User: A histidine sits on one of the strands of my target, a MoaD family protein from a Candidatus Bathyarchaeota archaeon. What does this surface want from a nanobody?

Target: MSVRVRVLLHANFRETVGKREIIEEINSNSTLRDILDKLAQKYGRDFKQIVDPGTGAISLEFLVSINGRIMRDANVKLNNDDVLILSIPVGGG

Starting nanobody: QVQLQESGGGLVQAGGSLRLSCAASGSKYKFNLMGWYRQAPGKQREFVAISGIDSPLYAGSVKGRFTISRDNAKNTVYLQMNSLEPEDTAVYYCNVLDPFNGYWGQGTQVTVSA

Predicted complex (target, then binder):
Amino acid sequence: MSVRVRVLLHANFRETVGKREIIEEINSNSTLRDILDKLAQKYGRDFKQIVDPGTGAISLEFLVSINGRIMRDANVKLNNDDVLILSIPVGGG
Amino acid sequence: QVQLQESGGGLVQAGGSLRLSCAASGSKYKFNLMGWYRQAPGKQREFVAISGIDSPLYAGSVKGRFTISRDNAKNTVYLQMNSLEPEDTAVYYCNVLDPFNGYWGQGTQVTVSA
Repeated sequence: MSVRVRVLLHANFRETVGKREIIEEINSNSTLRDILDKLAQKYGRDFKQIVDPGTGAISLEFLVSINGRIMRDANVKLNNDDVLILSIPVGGG
Repeated sequence: QVQLQESGGGLVQAGGSLRLSCAASGSKYKFNLMGWYRQAPGKQREFVAISGIDSPLYAGSVKGRFTISRDNAKNTVYLQMNSLEPEDTAVYYCNVLDPFNGYWGQGTQVTVSA
């Protein structure tokens, strides 16, 4: 069974993808980490920088939320119709 | 067009308190996330605190001393800063997100003297 997730892209993620939102269809047991890996494969490495590969922790340089809930850990399950916001709140250079 | 009005900064002695405010207006959407970042001279801008619909999140260096809160009816986010230390000296920036965009305030200076 698959779930559909709406990804709202802010800042550099929008520039990289060329869209302000995308719809991703993923397996029902998928995590936030899984969707970020899929986006990195599809659109580039900017998405892979969000998560520490060893721990699954979300870097404080990025802002990631699911349905308005701020995420510090990417090892969380996604549900159908979840709305993700991906942004860089720190203006690095 | 979204506008942010920051206030509450100033000069305070170590151990003192300040309360920052940031009122946001001009979006036809609700603001999902509201928070505070800071930048000290010669350093990169760093995360301080952010509030969503759940429990807020704090940087380790301010946890227990700073409290973020929101008044959603006024689209205003606050940062209560207690037990201030000289290392808290920085320009504090309001950051707010609606579903489609993120917005930054112009910053307010907080100076903590020894």

Model: That is target His10, which meets the binder's CDR3 loop. Numbering runs sequentially along each chain, without an antibody scheme. All structures and effects here come from computation, not from experiment.

User: The first step is P99L in CDR3, where the proline's backbone hydrogen-bonds to target His10. What happens?

Model: Predicted affinity rises. Leu99 keeps that bond and also reaches target Leu8, so added hydrophobic contact probably explains the gain. This becomes the parent sequence, on which further swaps are made.

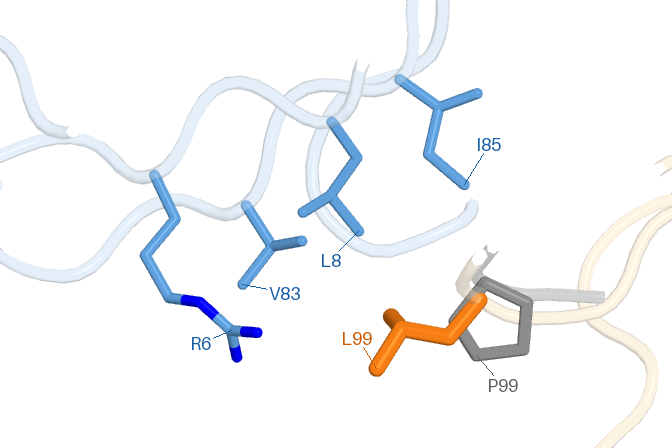
P99L near target Leu8 and Ile85, with the old side chain gray, the new one orange and target residues blue. These views use one predicted model apiece and draw its polar contacts as dashes; a bond that most other predictions lack is treated as absent in the text.

User: What about Y29I/F100L? Tyr29 grazes target Arg20, while Phe100 rests against it and makes a backbone hydrogen bond to target Arg14.

Model: The pair underperforms in silico. Leu100 keeps both contacts, Ile29 has no lasting partner, and binder Asn101 shifts its hydrogen bond from target Arg14 to Arg20. Lost framework contacts with target Leu60 and Pro89 may account for the drop.

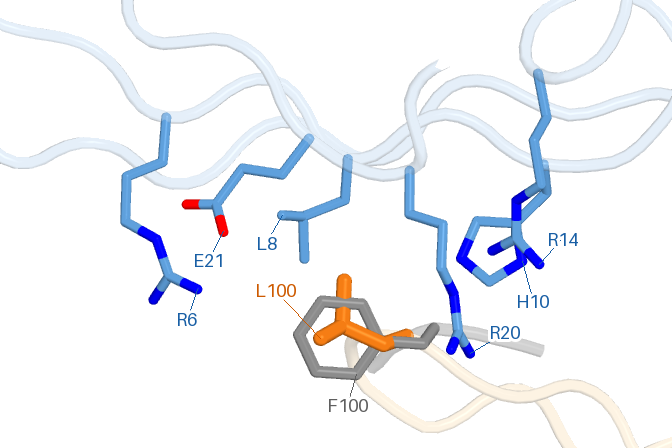
F100L beside target Arg14 and Arg20.

User: And S51M/G52W/G102S? Ser51 and Gly52 brush target Ile70, Gly52 also target Gly68, and Gly102 target His10.

Model: The calculation strongly disfavors it and finds no reliable binding arrangement. Larger side chains may crowd the interface, but no single swap can be blamed.

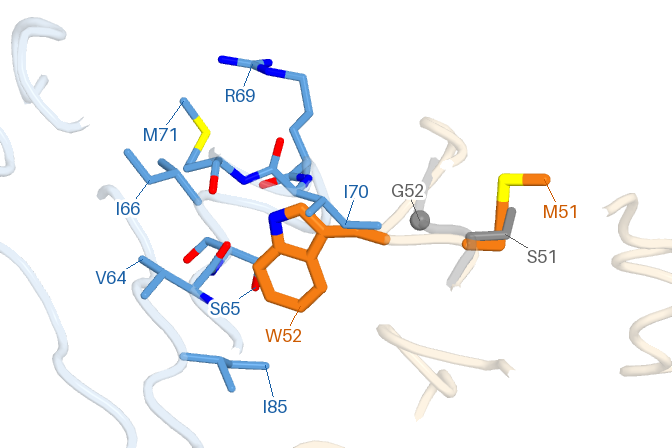
G52W and S51M, overlaid on the parent's pose, near target Ser65, Arg69 and Ile70.

User: G52K/S55G changes the same CDR2 glycine, plus a serine with no stable target contact. How does it fare?

Model: Predicted affinity falls sharply, again without a dependable pose. Both variants that replace binder Gly52 behave this way, hinting at little room there, though neither isolates it.

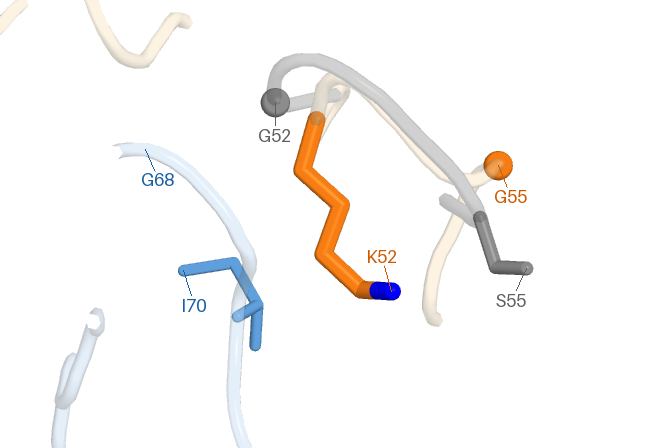
G52K and S55G with target Gly68 and Ile70.

User: What does N32L/G102V do? In this parent, Asn32 has no steady partner and Gly102 only skims target His10.

Model: It is predicted to be very harmful. Leu32 just reaches target Ile85, and Val102 presses against target His10. Valine may intrude where glycine leaves useful space, although the two effects cannot be separated.

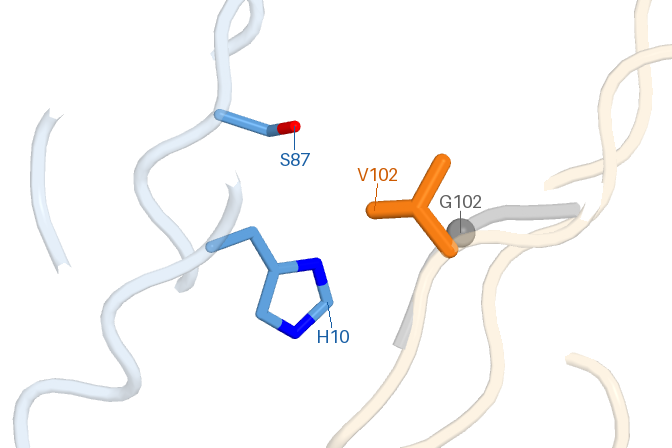
G102V near target His10 and Ser87.

User: How about L57R/F100L? Leu57 lies against target Ile70 and Arg72, and Phe100 meets target Arg14 and Arg20.

Model: It underperforms badly in silico, with no trustworthy placement. An arginine facing target Arg72 could be repelled, and F100L may contribute too.

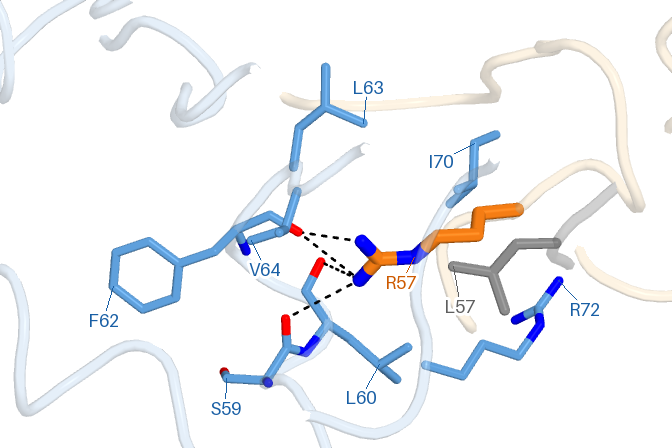
L57R near target Leu60, Ile70 and Arg72.

User: What about L33F alone? This CDR1 leucine touches target Leu63, Ser65 and Ile70.

Model: Predicted affinity falls, so the parent sequence still carries only P99L. The ring adds contact with target Gly68, but binder Ile53 loses its backbone hydrogen bond to that glycine, plausibly a poor trade here.

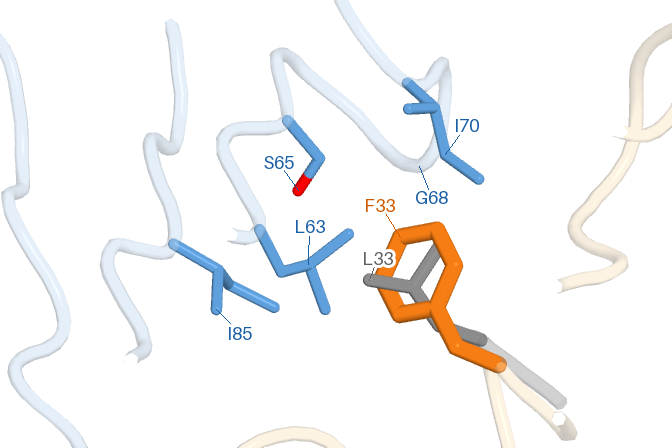
L33F among target Leu63, Ser65, Gly68 and Ile70.

User: Next is K28I/F100Y. Lys28 has no regular contact, while Phe100 still meets target Arg14 and Arg20.

Model: This outperforms the parent in silico, and both swaps are kept. Tyr100 retains those contacts, hydrogen-bonds to target Arg6 and Glu21, and leans on target Leu8. Binder Phe31 also gains target Asn67 and Gly68, though packing on target Ile70 and Leu60 is lost. Ile28 finds no partner, so tyrosine's hydroxyl is the likelier, though unproven, cause.

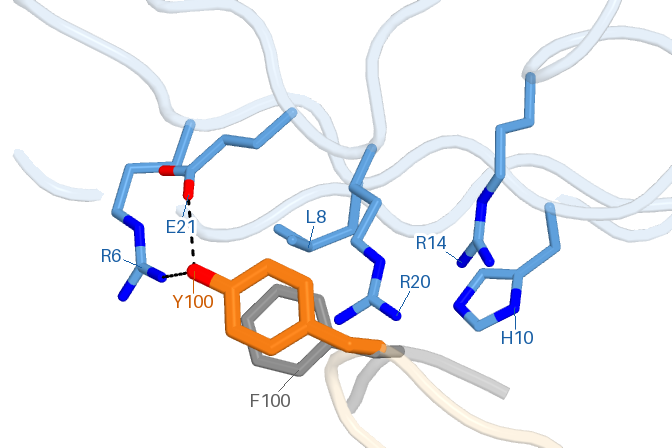
F100Y with target Arg6, Leu8, Arg14, Arg20 and Glu21.

User: And L57D/L97I? Leu57 now touches target Arg72, and Leu97 target His10.

Model: The calculation favors it, making it the new parent sequence. Asp57 forms a salt bridge with target Arg72, while Ile97 adds target Leu63. The binder also picks up packing on target Leu60, Ile70 and Pro89. Charge pairing and a closer hydrophobic fit could both contribute.

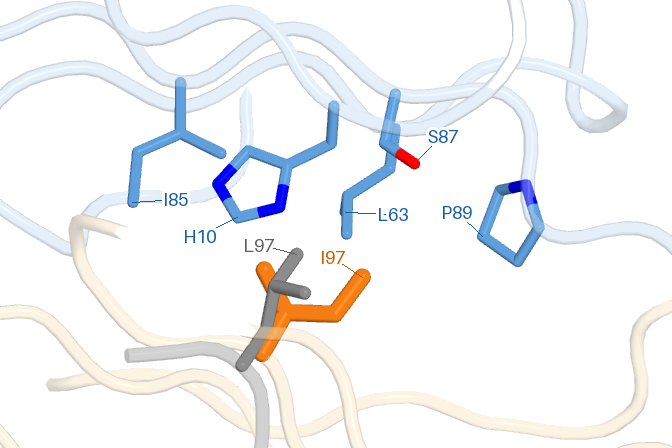
L97I near target His10, Leu63 and Pro89.

User: What of L33F/L99I? Leu33 contacts target Leu63, Ser65 and Gly68, and Leu99 target Leu8 and His10.

Model: It is predicted to be harmful. Phe33 adds target Ile70, and Ile99 trades target Leu8 for Ile85. Binder Phe31 loses target Asn67 and Gly68, and binder Ile50 loses target Leu63, suggesting that the ring displaces its neighbors.

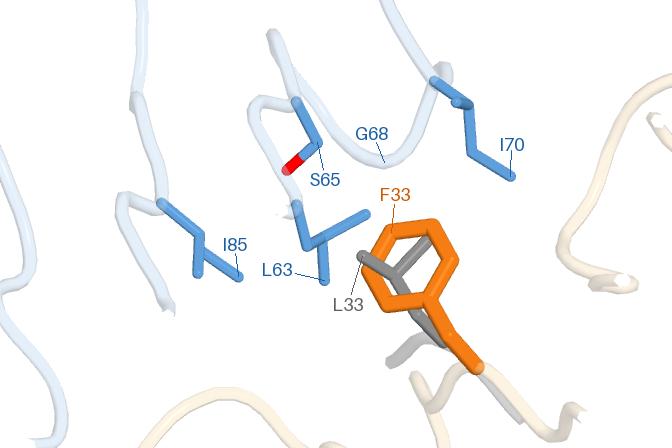
L33F facing target Leu63, Gly68, Ile70 and Ile85.

User: How does I50W/G102T do? Ile50 sits on target Leu63 and Ile70, and Gly102 lightly touches target His10.

Model: It underperforms in silico. Trp50 extends to target Pro89 and Thr102 hydrogen-bonds to target His10, but binder Phe47 leaves target Leu60. The added bulk may cost more than the new contacts return.

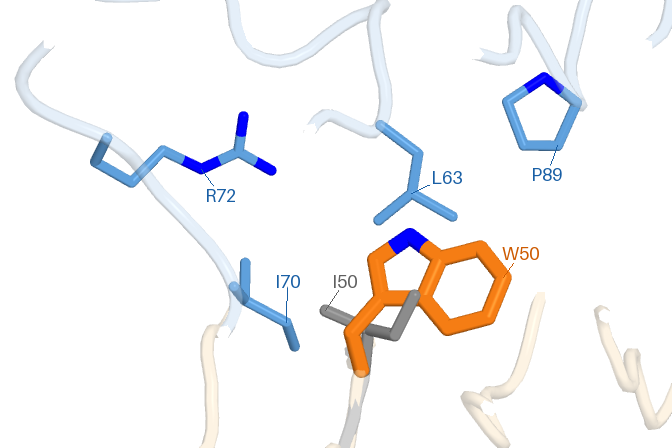
I50W near target Leu63, Ile70 and Pro89.

User: What about L33F/I53D/L99I? Besides those two leucines, it changes Ile53, which lies against target Gly68 and Arg69 and bonds to the glycine's backbone.

Model: Predicted affinity drops steeply. Asp53 keeps the backbone bond but loses the packing, and binder Tyr100 loses target Leu8. The fall exceeds that of L33F/L99I, so aspartate seems a poor substitute for the nonpolar side chain, despite the arginine nearby.

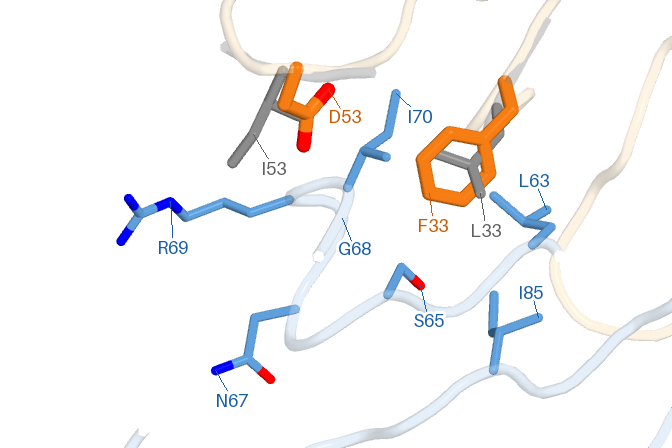
L33F and I53D with target Gly68, Arg69 and Ile70.

User: And L33F/I53D, from the same contacts but leaving Leu99 in place?

Model: The calculation disfavors it too, though less severely. Asp53 only grazes target Gly68, and binder Tyr100 loses target Arg6 and Leu8. The comparison suggests that L99I adds to the damage in this background.

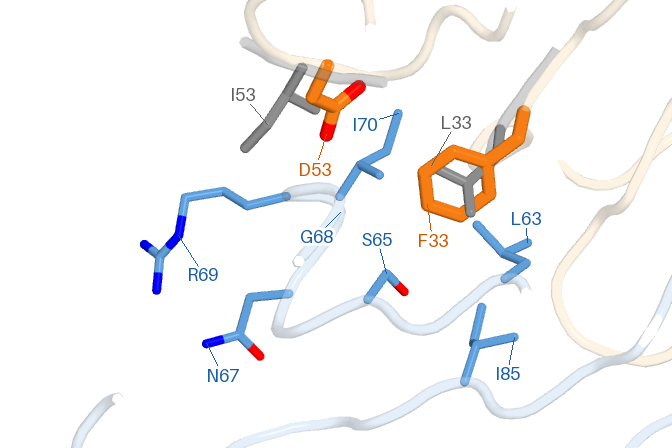
L33F and I53D near target Leu63, Ser65 and Gly68.

User: What happens with N32L/L33F/L99I? Asn32 has no lasting contact, Leu33 touches target Leu63, Ser65 and Gly68, and Leu99 target Leu8 and His10.

Model: Predicted affinity rises, and all three swaps enter the parent sequence. Phe33 adds target Ile70, Ile99 keeps both partners, binder Arg45 engages target Pro89, and binder Tyr100 gains a backbone bond to target His10. Since L33F/L99I loses against the same parent, N32L makes the difference here. Leu32 merely brushes target Ile85, so it may act indirectly, by adjusting CDR1.

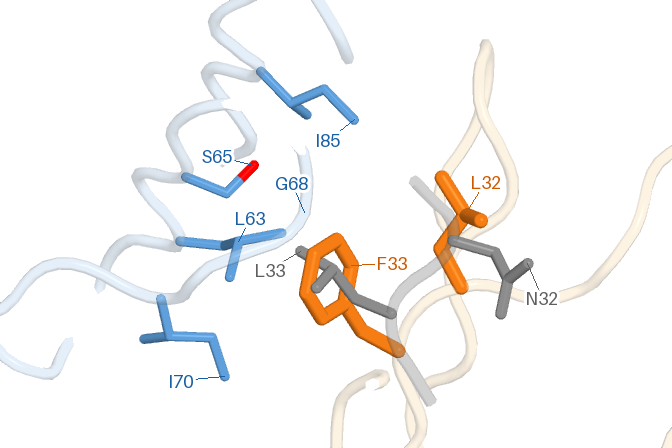
L33F and N32L beside target Leu63, Ile70 and Ile85.

User: What about G102E by itself, at the glycine skimming target His10?

Model: That is predicted to be very harmful. Glu102 touches target Ala11, but binder Arg45 loses its packing on target Pro89, and binder Tyr100 its bond to target His10. Serine, valine and threonine here also belong to losing variants, consistent with a need for glycine's size or flexibility.

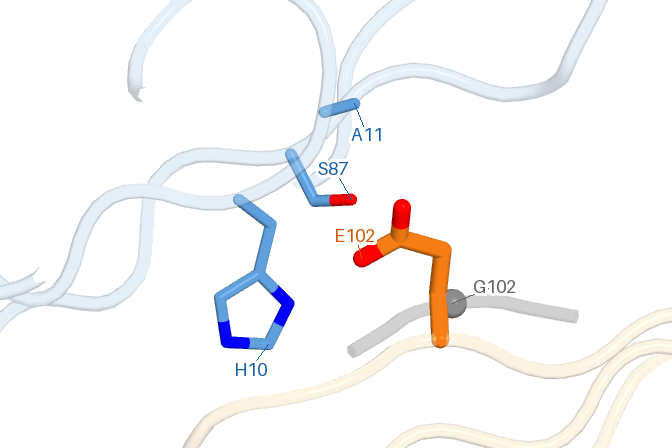
G102E near target His10, Ala11 and Ser87.

User: And I97L, which restores the original residue where isoleucine now touches target Leu63?

Model: It underperforms by a wide margin in silico. Leu97 touches both target His10 and Leu63, so the contacts do not explain the result. Isoleucine's branching near the backbone may support the loop better.

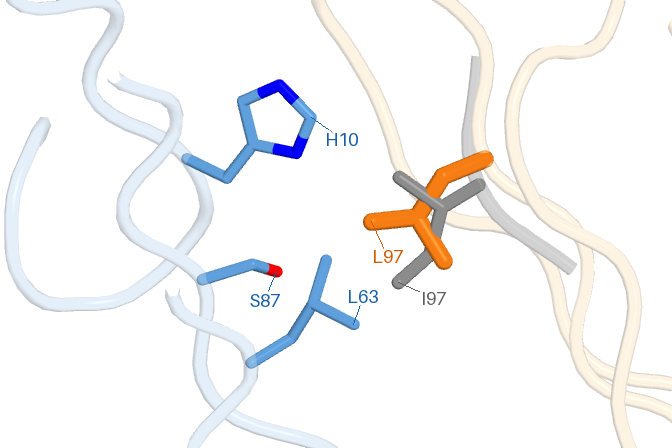
I97L with target His10, Leu63 and Ser87.

User: How about I50A/I97A/I99L? These isoleucines rest on target Ile70, Leu63 and Leu8, respectively.

Model: The calculation strongly disfavors it, and the parent stays. Leu99 preserves that position's contacts, but both alanines hardly reach the target, and binder Arg45 lets go of target Pro89. Lost hydrophobic packing is the likely cause.

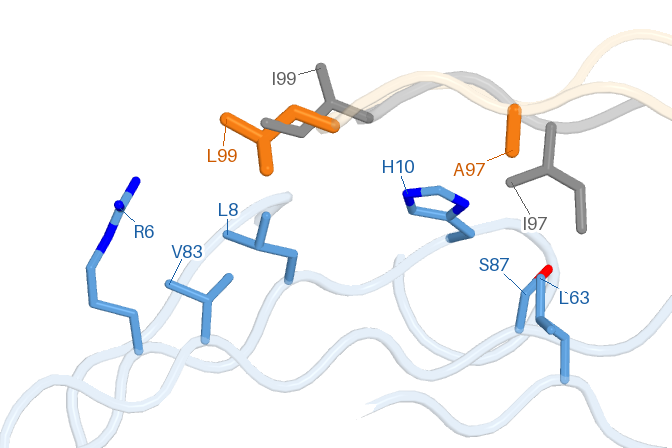
I99L and I97A near target Leu8, His10 and Leu63.

User: Which design comes out best, and what does it teach?

Model: The best carries K28I/N32L/L33F/L57D/L97I/P99I/F100Y. It far outperforms the start in silico, with a confidently predicted interface.

Final nanobody: QVQLQESGGGLVQAGGSLRLSCAASGSIYKFLFMGWYRQAPGKQREFVAISGIDSPDYAGSVKGRFTISRDNAKNTVYLQMNSLEPEDTAVYYCNVIDIYNGYWGQGTQVTVSA

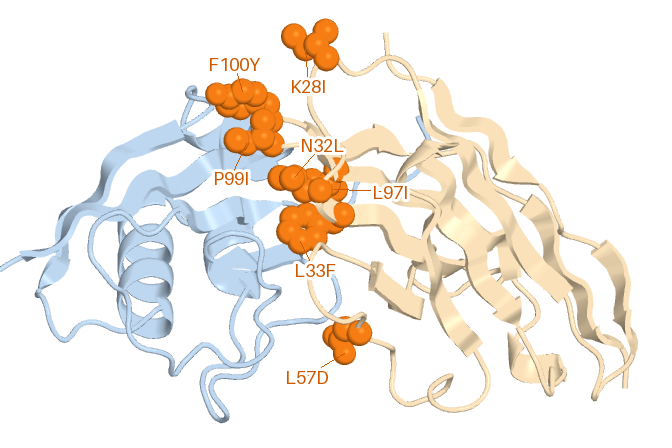
The whole final complex, with the target pale blue, the binder pale orange and side chains that differ from the start as orange spheres.

The predictions favor a hydrophobic center, with binder Phe33, Ile50, Ile97 and Ile99 covering target Leu63, Ile70 and Leu8. Shape and context matter: position 97 prefers isoleucine to leucine, and Phe33 and Ile99 are favored only alongside Leu32.

Around that center, they favor polar partners. Binder Asp54 and Asp57 pair with target Arg69 and Arg72. The CDR3 backbone hydrogen-bonds to target His10 and Arg14, while binder Tyr100 lies against target Arg20. The binder's framework also takes part, with Tyr37, Arg45 and Trp104 on target Pro89, and Phe47 on target Leu60.

On the binder, the predictions argue against replacing Gly102 or putting aspartate at 53. Less certainly, since these swaps come only in combinations, they discourage large residues at 52, arginine at 57, leucine at 100, tryptophan at 50, and alanine at 50 and 97.